# Recognition of a ParE-like toxin by a nanobody

A lysine projecting from a β-strand marked the site on the target, a ParE-like toxin domain protein from a type II bacterial toxin-antitoxin system. Around it lay aliphatic side chains, charged groups and a polar loop. The binder was a 115-residue nanobody. All structures and binding outcomes described here were computed, not measured.

Target sequence: MWEVRGTARVAKNLKKLQRNIREVVNKGFAVLGQSPFKGKTLKGYSGLRSLAITAPGGEYRIVYTLKPEDKVVLVILVGPREGFYEQLKLLLE

Starting nanobody: QVQLQESGGGLVQAGGSLRLSCAASGSVSSSNLLTWYRQAPGKQREWVATMVGNTPTAYASSVEGRFTLSRDNAKNTVYLQMNSLKPEDTAVYYCNLNRKSDDYWGQGTQVTVSS

Co-folded model of the target and the binder:
Amino acid sequence: MWEVRGTARVAKNLKKLQRNIREVVNKGFAVLGQSPFKGKTLKGYSGLRSLAITAPGGEYRIVYTLKPEDKVVLVILVGPREGFYEQLKLLLE
Amino acid sequence: QVQLQESGGGLVQAGGSLRLSCAASGSVSSSNLLTWYRQAPGKQREWVATMVGNTPTAYASSVEGRFTLSRDNAKNTVYLQMNSLKPEDTAVYYCNLNRKSDDYWGQGTQVTVSS
């Protein structure tokens, strides 16, 4: 079981989600704790993976990186599928 | 191509402070991830802190509250401010950069914390 950590930005963004959506996102974190490699690698973003999750009202993505020797999943972005790459670029570029 | 150079290591007494630098030949403001790791002799490499893009940061539990990441865009450098140092922080500290499709490592800087 890997520890799932978020950046401060992720923690702030989770507080703003509707409760039912936040619950599904937290289940996605639990999946990553058990299966850290389940997300797809992101082309052009070395070290990053994305897990798709289905929530009320649409799909969300969890973007994360792994610290395998520490058994840590570090979550860096959670957001809806629409506009996902624009948000990712703003965060990283 | 990006080259990374760590600096700022040295010998310090427990309770003291050091600031490590990771200078890059390319822009760190366009970096995907910049991570500090450390490795003590005979131990597994350990994650210390990660800066995501320009501002979001995360820290390993063993250093949270004591270590702080920052950057100076004019110098293309990311800093690790290490306060309240403990002998357990003794290690070689490495910076790592994931940028676009590539992965870069520095050569490391030694930090030794004596009691």

Numbering runs sequentially along each chain and follows no antibody scheme. Initially, the target's Lys67 formed hydrogen bonds with the binder's Thr35, Tyr37 and Thr50. All mutations were in the binder, and each variant was built on and compared with the baseline, the best design up to that point.

## 1. Thr50Ser

Against the baseline, the Thr50Ser variant lost heavily on predicted affinity. Thr50, in CDR2, had hydrogen-bonded to target Lys67 and rested against Leu74; with serine, no reliable complex emerged. Serine keeps the hydroxyl but lacks the methyl, which may have supported packing in this version of the interface.

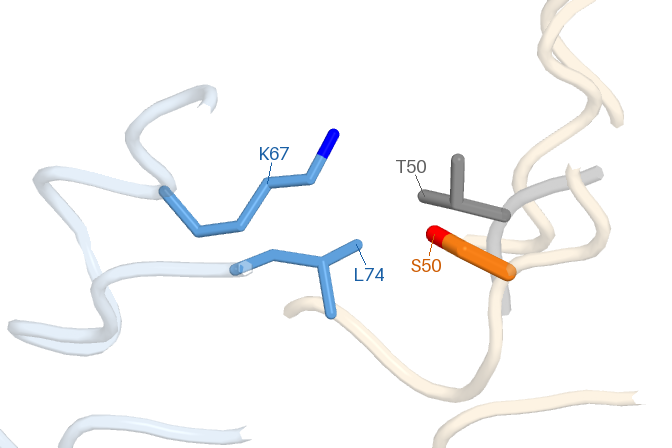
Thr50Ser, with the old side chain in gray, the new in orange, and target Lys67 and Leu74 in blue. Only one of the repeated predictions is pictured each time, with dashes for its possible hydrogen bonds; the text follows the consensus of the predictions, so the two can differ.

## 2. Ser30Gly, Ser31Gly, Gly53Ser

When the binder carried Ser30Gly, Ser31Gly and Gly53Ser, its predicted affinity fell. Both CDR1 positions still grazed target Leu92, while Ser53 in CDR2 gained hydrogen bonds to the target backbone at Leu91 and Leu92. Added flexibility from the glycines may have outweighed that gain.

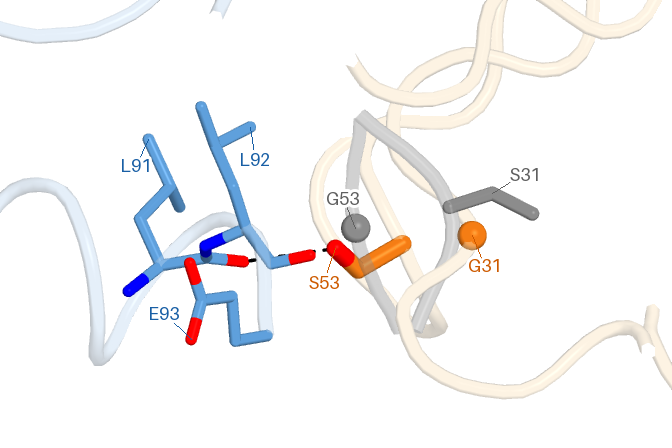
Gly53Ser and Ser31Gly beside target Leu91, Leu92 and Glu93.

## 3. Val52Glu

According to the structural model, Val52Glu greatly decreased binding. Val52, in CDR2, had nestled against target Ile76 and Leu91, and the variant could not be placed with confidence. Burying a carboxylate against these hydrocarbon side chains was probably costly.

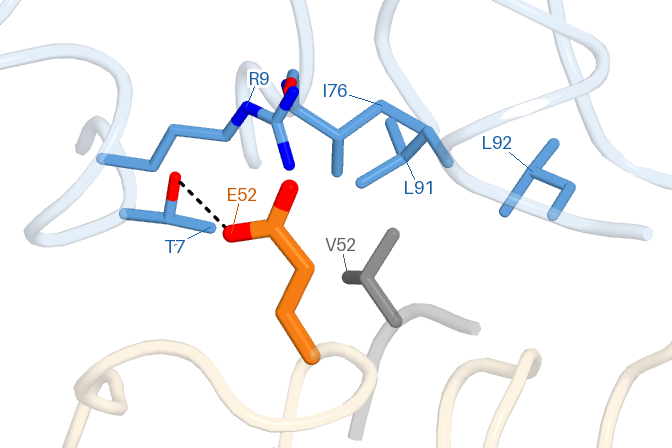
Val52Glu near target Ile76, Leu91 and Leu92.

## 4. Thr35Val

Thr35Val was tried, and modeled binding dropped sharply. The CDR1 threonine had hydrogen-bonded to target Lys67; valine gave no dependable binding geometry. Because the two residues are nearly identical in shape, the missing hydroxyl was the likely cause.

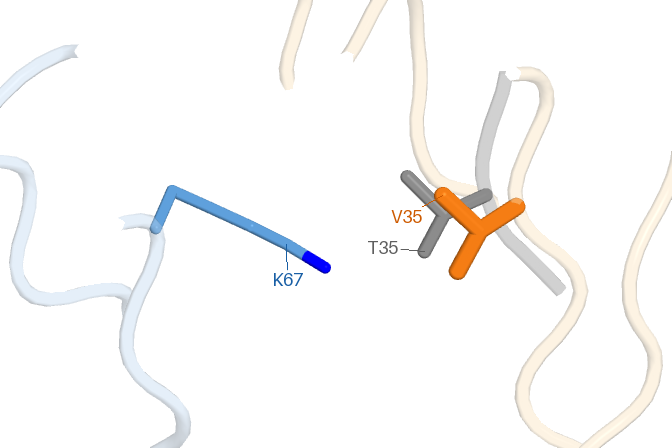
Thr35Val beside target Lys67.

## 5. Thr35Tyr, Tyr59Leu, Asn98Asp

The variant with Thr35Tyr, Tyr59Leu and Asn98Asp was predicted to bind far worse. The original residues, one in each CDR, had hydrogen-bonded to target Lys67, Arg5 and Ser46, respectively. No convincing complex remained. Tyrosine may have crowded the lysine, but the effects could not be separated.

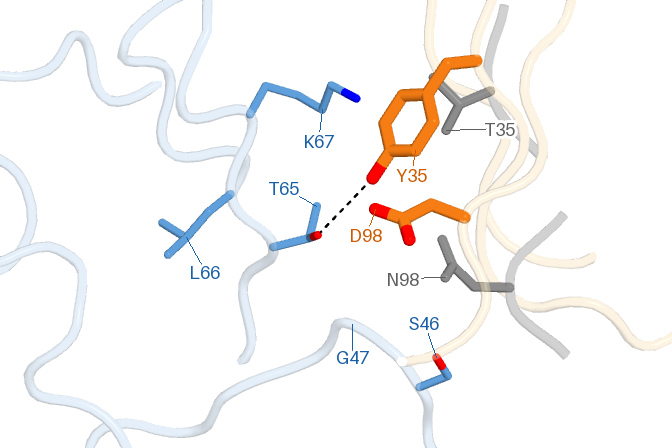
Thr35Tyr and Asn98Asp near target Ser46, Thr65 and Lys67.

## 6. Thr57Met, Tyr59Phe, Ser101Arg

For Thr57Met, Tyr59Phe and Ser101Arg, the computed verdict was detrimental. In CDR2, Met57 still skimmed target Thr7 and Ala8, and Phe59 kept its backbone hydrogen bond to Arg5. In CDR3, Arg101 brushed target Ser46 but no longer Gly44. Such small changes did not explain the loss.

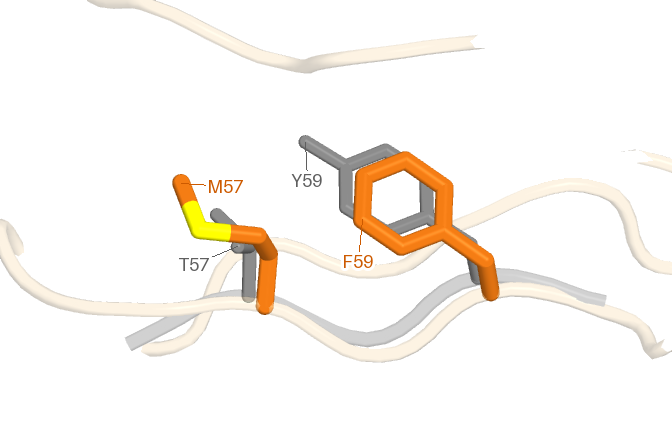
Thr57Met and Tyr59Phe, with no target residue near enough to be drawn.

## 7. Asn32Asp, Gly53Asp, Lys100Phe

Against the baseline, the variant with Asn32Asp, Gly53Asp and Lys100Phe lost by a wide margin on predicted affinity. Asn32 in CDR1 had leaned on target Tyr45, Gly53 had lain near Leu91 and Leu92, and Lys100 in CDR3 had paired backbones with Ser46. The variant's placement was uncertain. Its added negative charge may have suited the surroundings of target Glu93 poorly.

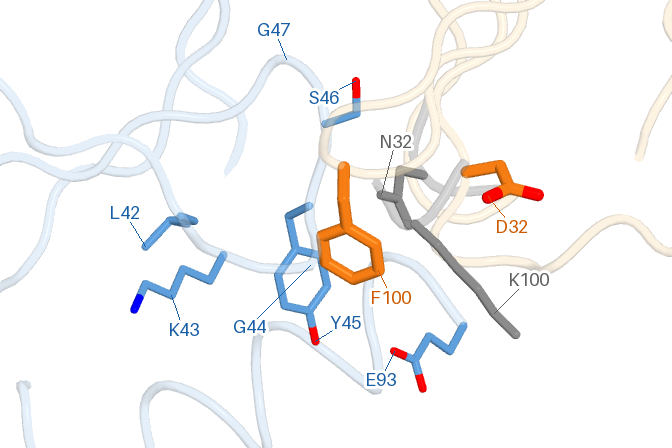
Lys100Phe and Asn32Asp overlaid on the earlier design's pose, near target Tyr45, Ser46 and Glu93.

## 8. Asn32Pro

When the binder carried Asn32Pro, its expected affinity fell. Position 32 traded target Tyr45 for Leu92, and the neighboring binder Leu33 lost contact with target Thr65. Proline restricts the backbone and may have reshaped CDR1.

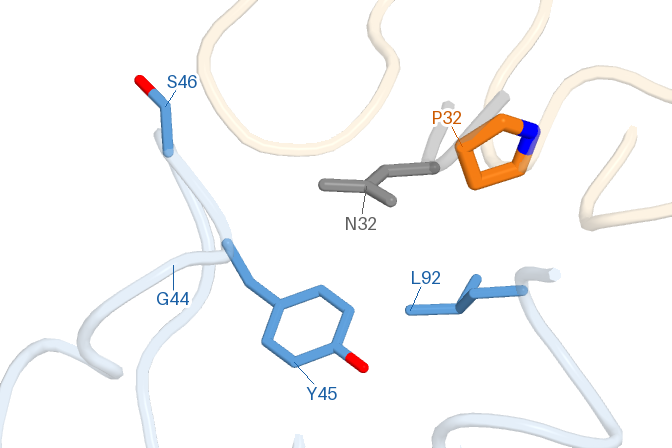
Asn32Pro among target Tyr45, Ser46 and Leu92.

## 9. Thr50Ile, Gly53Thr, Asn98Glu

According to the model, Thr50Ile, Gly53Thr and Asn98Glu together weakened binding severely. No trustworthy arrangement was found. Isoleucine removed a hydroxyl that had engaged target Lys67, threonine added bulk near Leu91, and glutamate replaced the asparagine that had engaged Ser46. Any of these could have contributed.

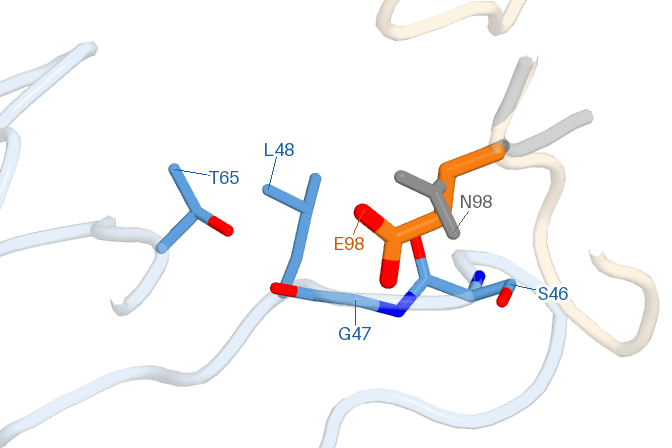
Asn98Glu superimposed on the earlier design's pose, near target Ser46, Leu48 and Thr65.

## 10. Asn32Leu, Val52Thr, Ala58Met

Asn32Leu, Val52Thr and Ala58Met were tried together, and modeled binding dropped steeply. Leu32 still met target Tyr45, and Met58 in CDR2 still met Thr7 and Leu74. Thr52 kept target Ile76 but lost Leu91, while binder Thr55 picked up Leu91 and binder Trp47 reached Leu74. A polar group at position 52 was a plausible liability, though the contacts hardly explained so large a loss.

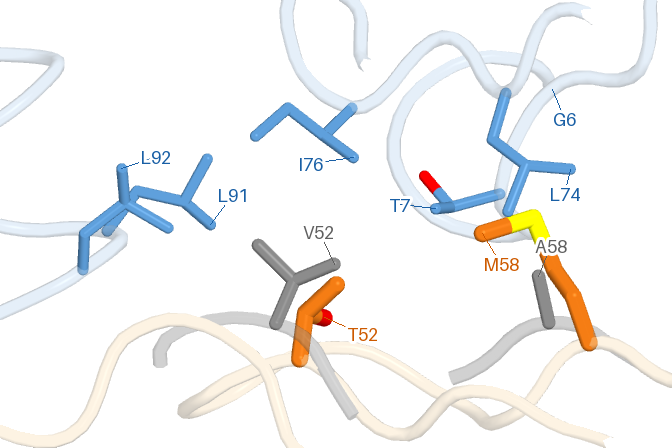
Ala58Met and Val52Thr facing target Thr7, Leu74, Ile76 and Leu91.

## 11. Ser30Asp, Thr35Glu, Tyr59Asn

The variant with Ser30Asp, Thr35Glu and Tyr59Asn was predicted to bind worse. Glu35 turned the hydrogen bond with target Lys67 into a salt bridge, Asn59 kept its backbone bond to Arg5, and Asp30 made no lasting contact. Binder Trp47 and Asn54 gained contacts with target Leu74 and Glu93, respectively, but framework Arg45 lost its salt bridge to target Glu69. The new ion pair perhaps failed to repay that loss and the cost of desolvation.

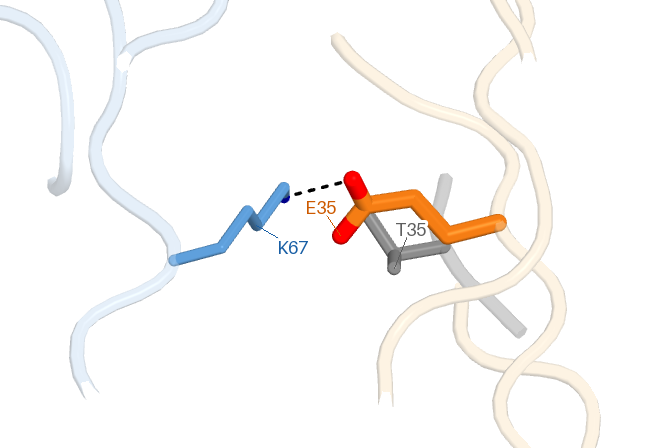
Thr35Glu beside target Lys67.

## 12. Pro56Tyr, Asn98Gly, Arg99Lys

For Pro56Tyr, Asn98Gly and Arg99Lys, the computed verdict was strongly detrimental. Tyr56 in CDR2 retained target Arg9 and Leu91 but lost Thr7. In CDR3, Gly98 gave up both packing and hydrogen bonding with target Ser46, a plausible source of the damage, while position 99 stayed unengaged.

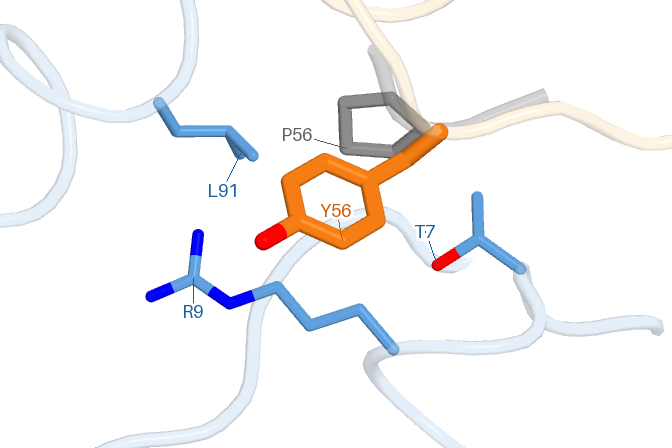
Pro56Tyr near target Thr7, Arg9 and Leu91.

## 13. Asn54Arg

Against the baseline, the Asn54Arg variant won on predicted affinity. The CDR2 asparagine had no persistent partner, whereas arginine just reached the target's C-terminal Glu93. So light a contact explained little, although opposite charges can attract at a distance. This variant became the baseline.

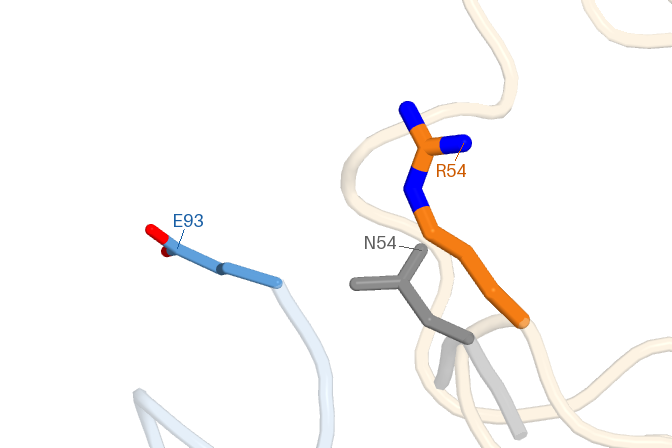
Asn54Arg beside target Glu93.

## 14. Pro56Asp, Ala58Ile, Arg99Lys

When the binder also carried Pro56Asp, Ala58Ile and Arg99Lys, its predicted affinity rose. Pro56 had no stable contact in the new baseline, but Asp56 formed a salt bridge with target Arg9. Ile58 kept target Leu74 and extended to Arg5, while Lys99 remained uninvolved. In the framework, Tyr37 regained its hold on target Lys67 and Trp47 reached Leu74, as binder Thr50 loosened from both.

Charge pairing and fuller packing probably helped, although no mutation was tested alone. All three were carried forward.

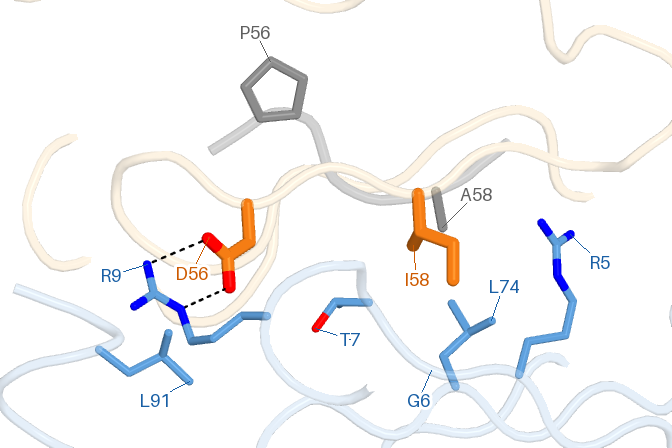
Ala58Ile and Pro56Asp facing target Arg5, Arg9 and Leu74.

## 15. Asn32Asp

According to the structural model, Asn32Asp decreased binding. In this baseline, Asn32 lay against target Tyr45, Leu48 and Leu92 and hydrogen-bonded to the Ser46 backbone. Aspartate merely grazed Leu92. Binder Leu33, Asn98 and Asp102 also lost contacts with the target's Ser46 loop, although Ile58 gained target Thr7. A neutral amide, able to donate a hydrogen bond, apparently suited this partly hydrophobic niche better than a carboxylate.

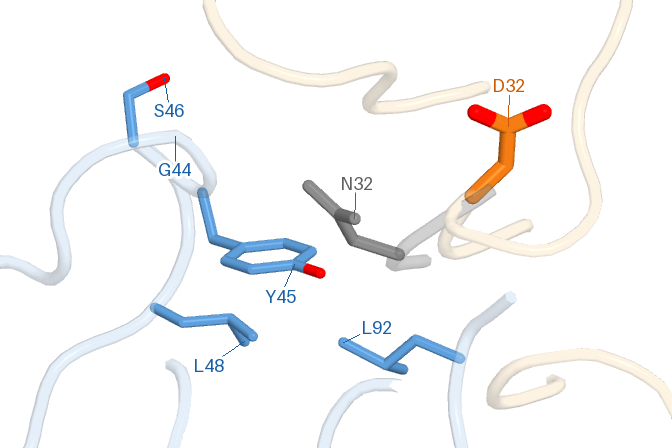
Asn32Asp among target Tyr45, Ser46, Leu48 and Leu92.

## 16. Ile58Leu

Ile58Leu was tried, and modeled binding held roughly steady. Leucine kept target Leu74 and exchanged Arg5 for Thr7, which binder Asp56 now also touched. The surface seemed to accept either branching pattern, and the baseline kept isoleucine.

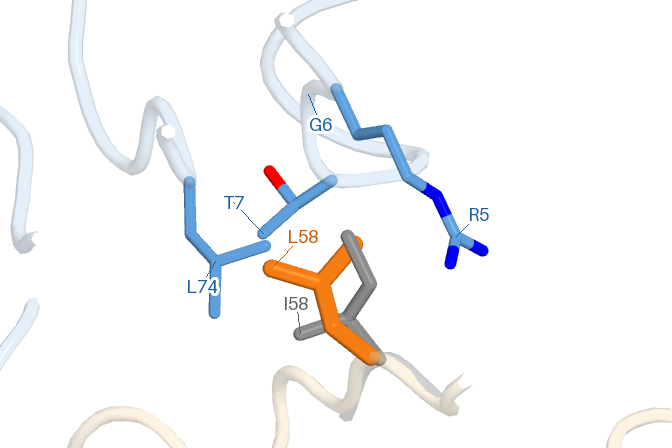
Ile58Leu near target Arg5, Thr7 and Leu74.

## 17. Thr50Ser, Ser101Asp, Asp103Ser

The variant with Thr50Ser, Ser101Asp and Asp103Ser was predicted to bind about as well as the baseline. In CDR3, Asp101 and Lys100 gained hydrogen bonds to the target backbone at Gly44 and Tyr45, respectively, while position 103 still skimmed Ser46. Position 50 only brushed target Lys67 and Leu74, before and after. Its reduced role may explain why serine was now tolerated, or the CDR3 gains may have masked a cost. The baseline was retained.

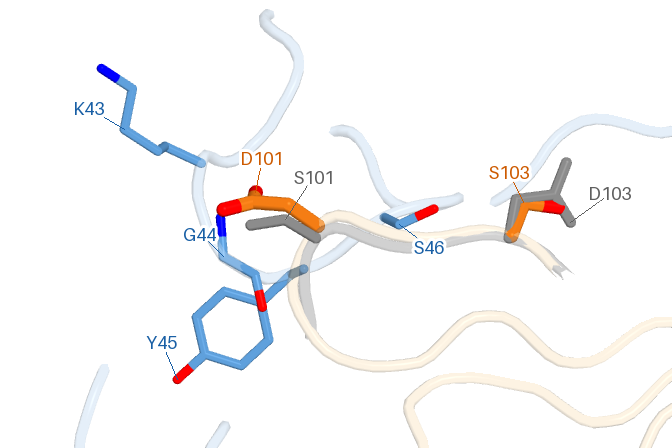
Ser101Asp and Asp103Ser beside target Gly44, Tyr45 and Ser46.

## The resulting design

The best design was variant 14, carrying Asn54Arg, Pro56Asp, Ala58Ile and Arg99Lys. It was predicted to bind far better than the starting nanobody, with a confidently modeled interface.

Final nanobody: QVQLQESGGGLVQAGGSLRLSCAASGSVSSSNLLTWYRQAPGKQREWVATMVGRTDTIYASSVEGRFTLSRDNAKNTVYLQMNSLKPEDTAVYYCNLNKKSDDYWGQGTQVTVSS

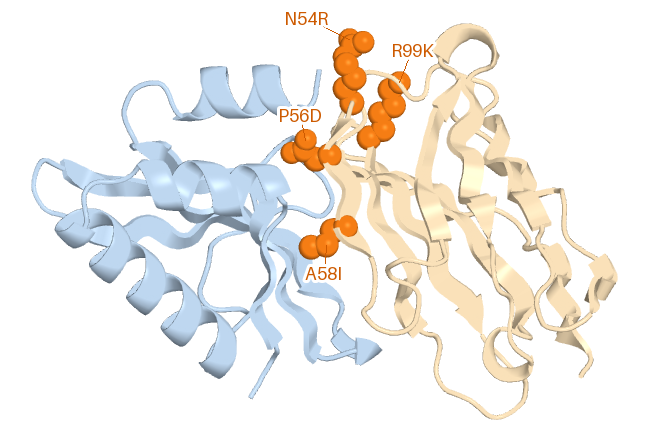
The final complex, with the target in pale blue, the binder in pale orange, and side chains that differ from the start as orange spheres.

## What the target asked of a binder

The predictions favored hydroxyl partners for target Lys67, supplied by binder Thr35 and Tyr37, with Trp47 packed alongside. They favored aliphatic residues on the hydrophobic surface: valine at binder position 52 against target Ile76 and Leu91, and isoleucine or leucine at 58 against Leu74. The target's Ser46 loop was best served by binder Asn32 and Asn98, supported by Leu33 and the CDR3 backbone.

Complementary charges completed the preferred interface. Binder Asp56 and Glu64 paired with target Arg9 and Arg5, binder Arg45 paired with target Glu69, and binder Arg54 lay against target Glu93, hydrogen-bonding to its backbone.

The predictions argued against glutamate at binder position 52, valine at 35, and aspartate or proline at 32. Replacing Asn98 looked risky, though it was tested only in combinations, and threonine remained the safer choice at 50.